# Mutating a minibinder against an anti-sigma factor antagonist

The target, an anti-sigma factor antagonist from a Syntrophomonadaceae bacterium: MILEFNSAREILLVRIKGEMDMATAGQIRQSIDNRLQQEKIRYLLLDLSGVTFIDSSGIGVILGRYRNLNRTGGKAAIIKPQVVVKRVLETAGLQKLIPICDNEGECLRLLTGANH

The starting design, a 69-residue minibinder: MPRSVREAVRAFYDALRALARRRGSEDAEEAIDVLQEQAERELDEIESEGKQGEAFAQRLRRLIKIFFN

Here is the predicted structure of the unmutated complex.
Amino acid sequence: MILEFNSAREILLVRIKGEMDMATAGQIRQSIDNRLQQEKIRYLLLDLSGVTFIDSSGIGVILGRYRNLNRTGGKAAIIKPQVVVKRVLETAGLQKLIPICDNEGECLRLLTGANH
Amino acid sequence: MPRSVREAVRAFYDALRALARRRGSEDAEEAIDVLQEQAERELDEIESEGKQGEAFAQRLRRLIKIFFN
């Protein structure tokens, strides 16, 4: 499991590679939360293009960060999930809460309200 | 939406939460909390708009697969 962080102008991009499950969820959660405490972030972009598996614990990491951001006026989005992962996310109903996009630009437009 | 449907939905999420606790996954518990909040909002919309809840019921059945995994 590998995490890459990039940030600019209250946007945090997190690229996740590997599996998001009970074994990895705690590290992913702590790493994202640590970064969110260090910077003022309004928009969290989760690039899941490198994620090969997700279960209920992985979904919890995503939804927990969504809820925390939403409480302070921030927003989250999911970018480029692989087909199998996208199906799991949609089965859980995450698309009702969090935009799921094919690319970073699409999600940035949705989150900032620039181009609906 | 009848009160009995709302009670059944709450019991469903209570059962999922109990499973997540037995597995020791606090993250899965948080997922269930957020999803239940959304489900209760959907029930409010179904009642106020007169919509049928067929898609909602199908989503609940599919959640079993995610949380029993």

The target site was mostly helical. It offered hydrophobic side chains (I59, V61, L63, V88, L97), small residues (S56, S57, G60, T91, A92) and positive charges (R29, R67, K96), and the binder met it mainly with its second and third helices. All structures here were computed, and every binding outcome was inferred from them without any measurement.

## Helix 3 and the target's 90s region

Trial 1 made the mutation R59S in the binder's third helix. R59 had rested against the target's K96, putting two positive charges close together. Predicted binding stayed about the same, and the starting design was kept. The serine only grazed K96, while the binder's E42 and I66 lost some packing. Relief of the repulsion may have been offset by the lost contact.

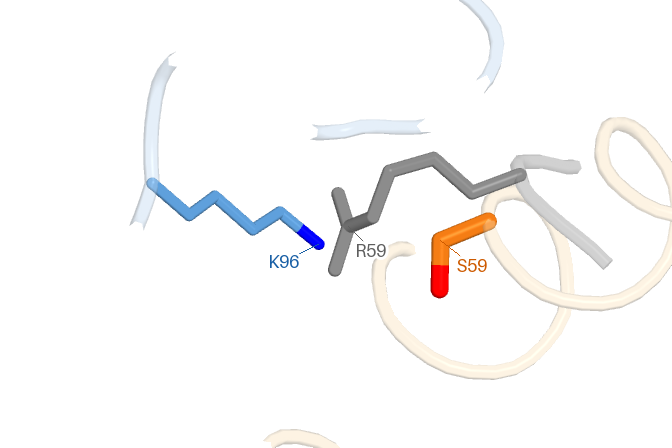
R59S beside the target's K96, with the old side chain in gray, the new one in orange and target residues in blue. Each close-up shows one of several predicted models, with close polar atoms joined by dashes; the text counts only contacts that most of the models share.

Trial 2 tested I66D. The isoleucine had sat among the target's S56, I59, V88, T91 and A92. This mutation was predicted to impair binding severely. The aspartate made no lasting contact, and the binder's E30, E42 and R59 lost interactions too. A carboxylate is costly to strip of water, and this largely nonpolar patch probably offered nothing in return.

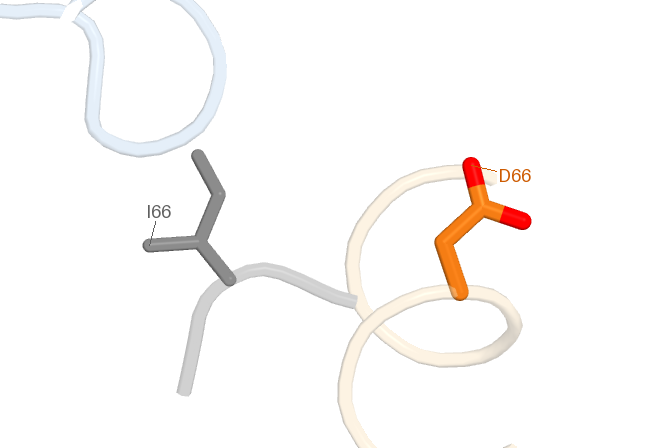
I66D, with the old binder laid onto the new pose and no target residue near enough to be drawn.

## Helix 2 and its neighbours

Trial 3 combined E30D, Q38S and R62A. E30 had lain against the target's G64 and formed a salt bridge with its R65, Q38 had touched L97, and R62 had touched T91. Together the mutations were predicted to improve binding, and this became the best design so far, with all three carried forward.

S38 still reached L97, but D30 only brushed G60 and A62 hardly met T91. The binder's E42 also lost its salt bridge and packing with K96, and I66 lost contact with I59. These contacts do not explain the gain. Shorter side chains may have let the helices settle more comfortably, but no single mutation could be credited.

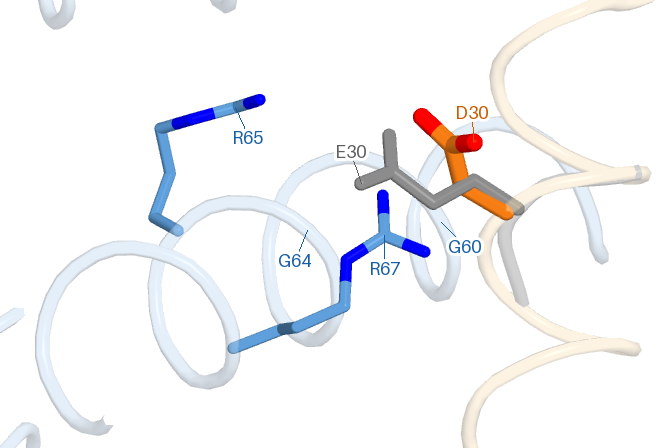
E30D, with the target's G60, G64, R65 and R67.

Trial 4 placed S25N in the binder loop leading into helix 2, where the serine had hydrogen bonded to the target's S57. The prediction showed no real change in binding, so S25 stayed. Asparagine kept that bond and added contact with the target's M22, and a salt bridge appeared between the binder's D33 and the target's R67. Either small polar residue seemed able to serve here.

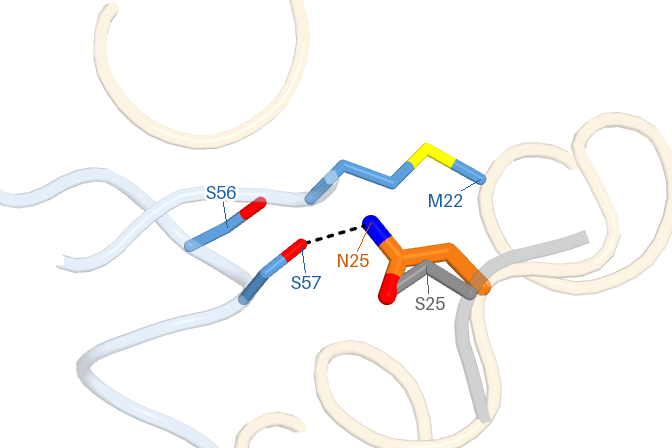
S25N, with the target's M22, S56 and S57.

Trial 5 brought together R23A, R41S and L63E, one in each binder helix. R23 had only skimmed the target's M22 and R41 its L97, whereas the binder's L63 had sat against A92. Binding was predicted to be far weaker. A23 remained marginal, and neither S41 nor E63 held a target contact. Putting a charge in place of a leucine at the interface was the likeliest cause, and it could also have disturbed the binder's own core, but that mutation was not tested alone.

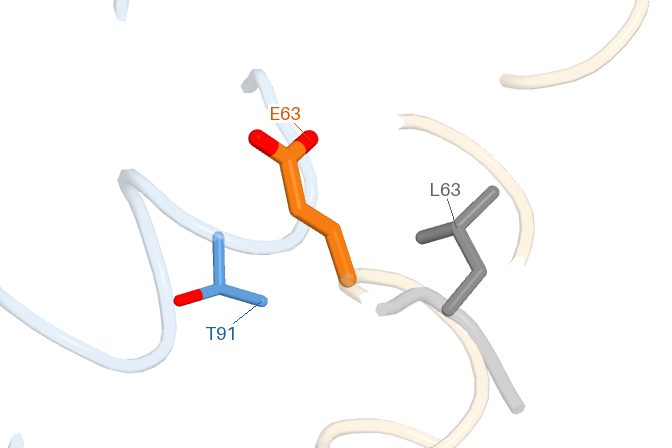
L63E near the target's T91, with the old binder laid onto the new pose.

## Around the target's S56 and L63

Trial 6 added a single hydroxyl with F67Y. The binder's phenylalanine had leaned on the target's S56. The mutation was predicted to impair binding sharply. Tyrosine still touched S56, but the binder's A31 traded the target's I59 for its L63. That suggested the hydroxyl had no comfortable place and shifted the way helix 2 sat.

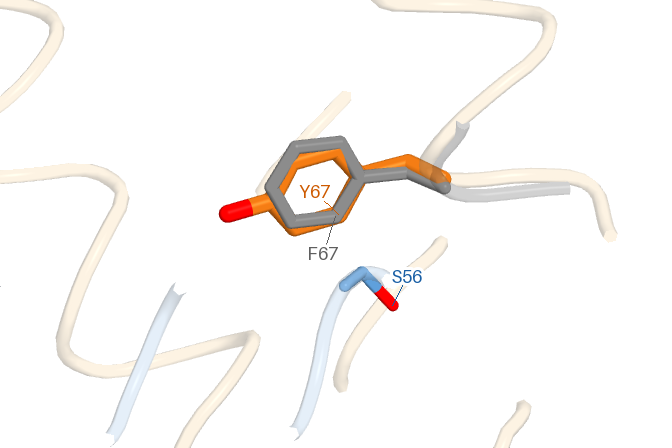
F67Y beside the target's S56.

Trial 7 tried R23K, V34I and S38N. R23 had been at the fringe near the target's M22, V34 had nestled against its L63, Y66 and R67, and S38 had touched L97. The set was predicted to impair binding. K23 and N38 kept much the same contacts as their predecessors, while I34 held L63 and R67 but lost Y66. The larger isoleucine may have fitted less well, although the other mutations could have contributed.

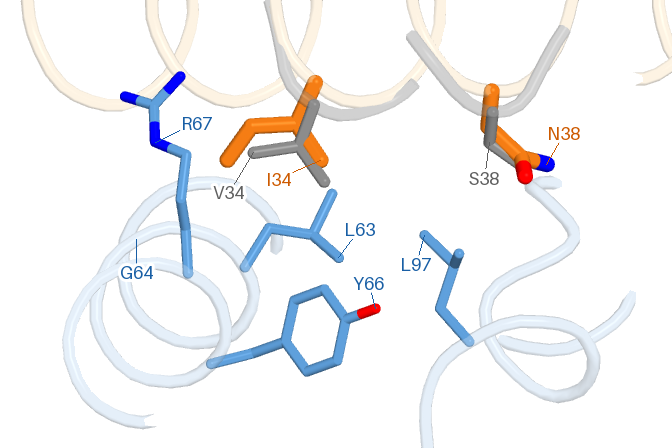
V34I and S38N, with the target's L63, G64, Y66, R67 and L97.

## The charged edges at R29 and K96

Trial 8 introduced E26R, R41S and E42D along helix 2. The old residues had made only glancing contact with the target's R29, L97 and K96, respectively. Predicted binding fell. R26 pressed against the like-charged R29, S41 had no consistent partner, and D42 formed a salt bridge with K96. Repulsion between the arginines was a plausible cause, and the new salt bridge did not rescue the combination.

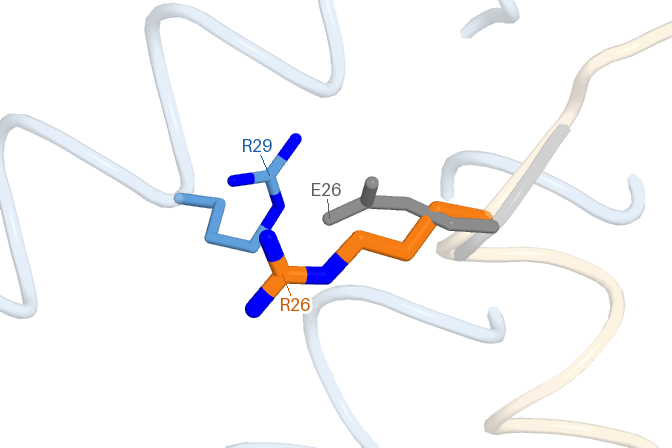
E26R beside the target's R29.

Trial 9 changed position 42 alone, with E42N. In the best design so far, this glutamate had been just within reach of the target's K96. The swap was predicted to impair binding. Asparagine, shorter and neutral, made no regular contact with the target. A negative charge near K96 probably helped even without a persistent salt bridge, since electrostatic attraction extends beyond direct contact.

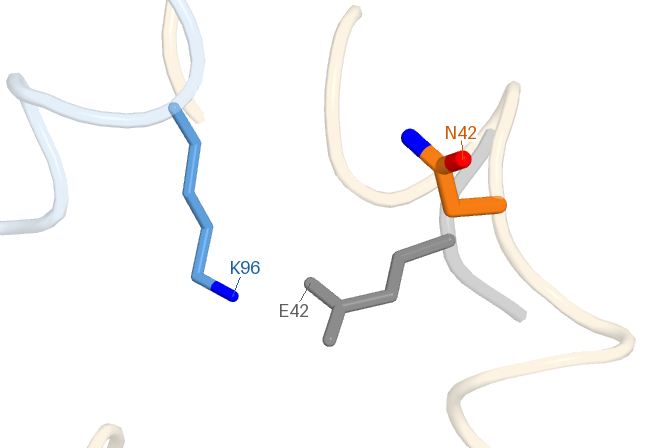
E42N near the target's K96.

Trial 10 combined D27E, E42D and F67R. D27 had been tucked against the target's A25, R29, S57, G60 and V61, with a salt bridge to R29. E42 had grazed K96, and F67 had rested on S56. The predicted loss of binding was large. The binder could no longer be placed reliably, so no new contacts could be read. Given the tyrosine result, arginine at 67 was a strong suspect, though a longer acid in the snug space at 27 might also have hurt.

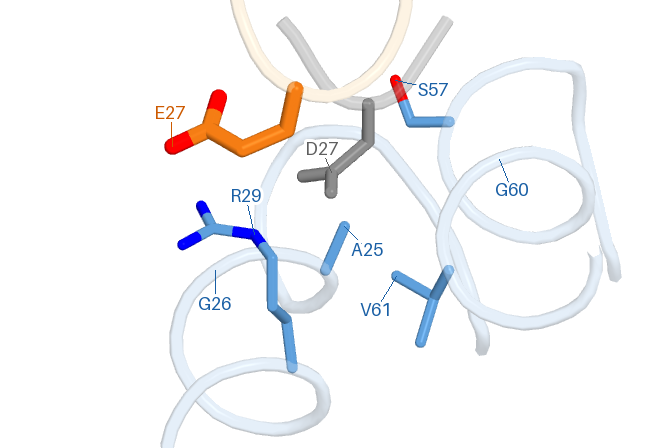
D27E, with the variant laid onto the earlier design's pose and the target's A25, G26, R29, S57, G60 and V61 drawn.

Trial 11 made D27T by itself, replacing the aspartate that had paired with R29 and lain against the target helix bearing S57, G60 and V61. Binding was predicted to be essentially unchanged, and D27 was retained. Threonine gave up the salt bridge and A25, kept the other packing, and hydrogen bonded to the backbone of S57. The new bond may have compensated, suggesting that a compact polar side chain could work here without a charge.

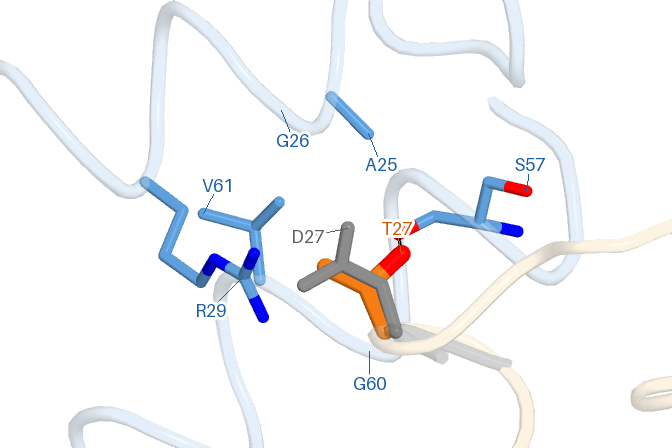
D27T, with the target's A25, G26, R29, S57, G60 and V61.

## Beside the target's L97, M22 and S56

Trial 12 tested S38W, at the serine that had touched the target's L97. Tryptophan was predicted to impair binding, even though it reached G93 and K96 as well as L97. More contact did not mean a better fit. Serine had replaced glutamine in a favorable combination, and asparagine had appeared in an unfavorable one, so the results were consistent with a preference for a small residue.

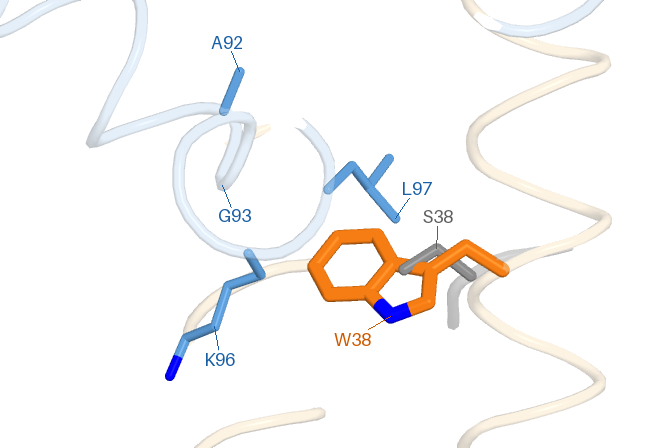
S38W, with the target's A92, G93, K96 and L97.

Trial 13 reversed a charge with R23E. This helix 1 arginine had made only faint contact with the target's M22. The outcome was weaker predicted binding. Glutamate touched M22 just as faintly, so the contacts gave no explanation. One possibility was an effect on the binder itself, since a negative charge is generally less favorable near a helix's C-terminal end.

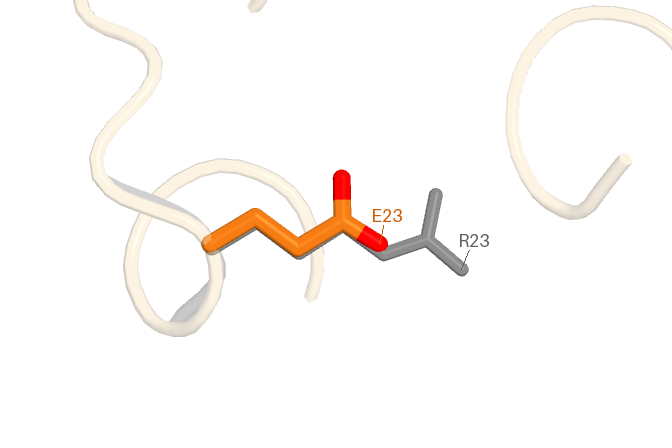
R23E, with no target residue near enough to be drawn.

Trial 14 made F67S, exchanging the ring that had lain on the target's S56 for a small polar group. This was predicted to impair binding greatly, and no trustworthy bound arrangement emerged. The phenylalanine evidently mattered more than its modest target contact implied. It may have supported the packing of the binder's own helices, in a space that neither serine nor tyrosine filled suitably.

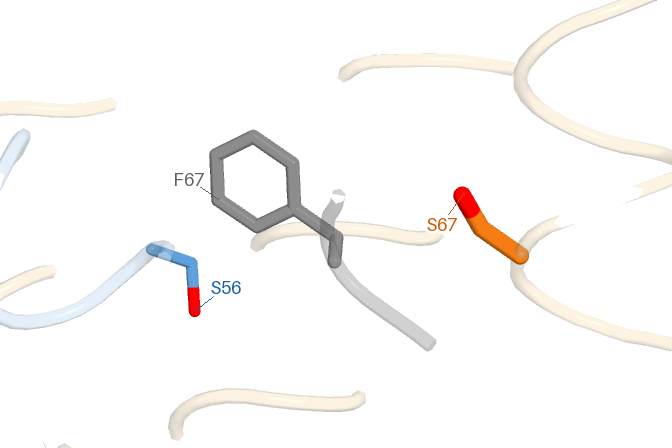
F67S near the target's S56, with the variant laid onto the earlier design's pose.

Trial 15 joined G24Y, E26M and F67M. G24 and E26 had lightly touched the target's M22 and R29, respectively, and F67 had contacted S56. Predicted binding dropped steeply, again leaving the binder's placement uncertain. Methionine may have been a poor substitute for the rigid ring. However, the variant also lost a loop glycine and an acid near R29, so the causes could not be separated.

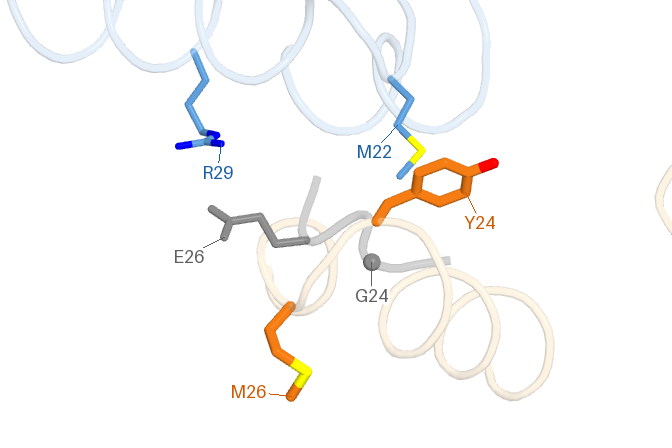
G24Y and E26M near the target's M22 and R29, with the variant laid onto the earlier design's pose.

## Helix 2 near the target's K96

Trial 16 made A39D, at an alanine that had held no consistent contact with the target. The mutation was predicted to improve binding and was carried forward. D39 had no direct partner either, but the binder's E42 regained its salt bridge with K96, and its R59 hydrogen bonded to the backbone of A92. Meanwhile, the binder's L63 lost contact with A92. The effect was probably indirect, with the added negative charge favoring the approach of K96 or helping to position R59.

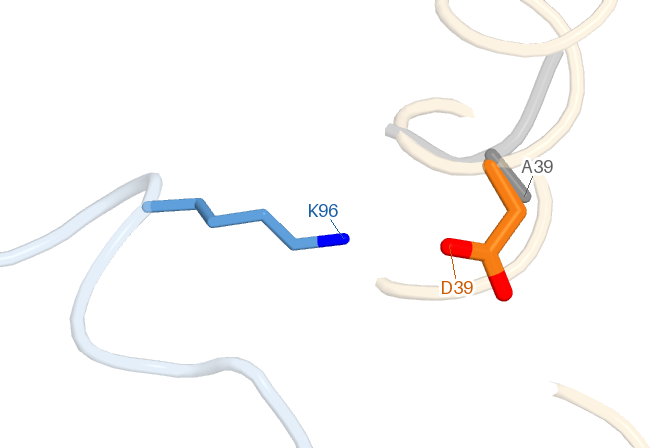
A39D, with the target's K96.

## What this target wants from a binder

The best design overall carried E30D, Q38S, A39D and R62A. It was predicted to bind far better than the starting design, with a confidently modelled interface.

Its sequence: MPRSVREAVRAFYDALRALARRRGSEDAEDAIDVLQESDERELDEIESEGKQGEAFAQRLRALIKIFFN

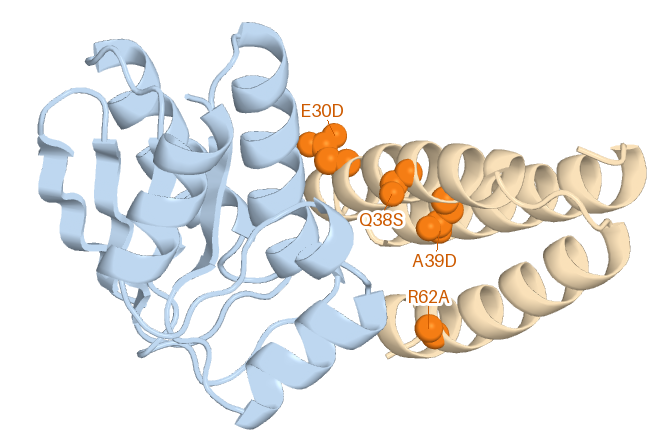
The whole final complex, with the target in pale blue, the binder in pale orange and side chains that differ from the start as orange spheres.

The predictions favored a nonpolar centre. The binder's A31, V34 and L35 covered the target's I59, L63 and Y66, while I66 sat against S56, T91 and A92. Position 66 needed to stay hydrophobic, and leucine was the safer choice at 63. Every variant lacking phenylalanine at 67 fared far worse, including the single changes to tyrosine and serine.

Near the target's S57, the predictions favored compact polar residues: serine or asparagine at 25, and aspartate or threonine at 27. Around the edges they favored acids facing the target's positive charges. In the final model, E26 and D27 paired with R29, D30 with R67, and E42 with K96, with D39 apparently helping indirectly. Serine suited position 38, beside L97.

The changes to avoid, on these predictions, were charges in the nonpolar centre, replacement of F67, a bulky residue at 38, an acid at 23, loss of the acid at 42 and, less certainly, a positive residue facing the target's R29.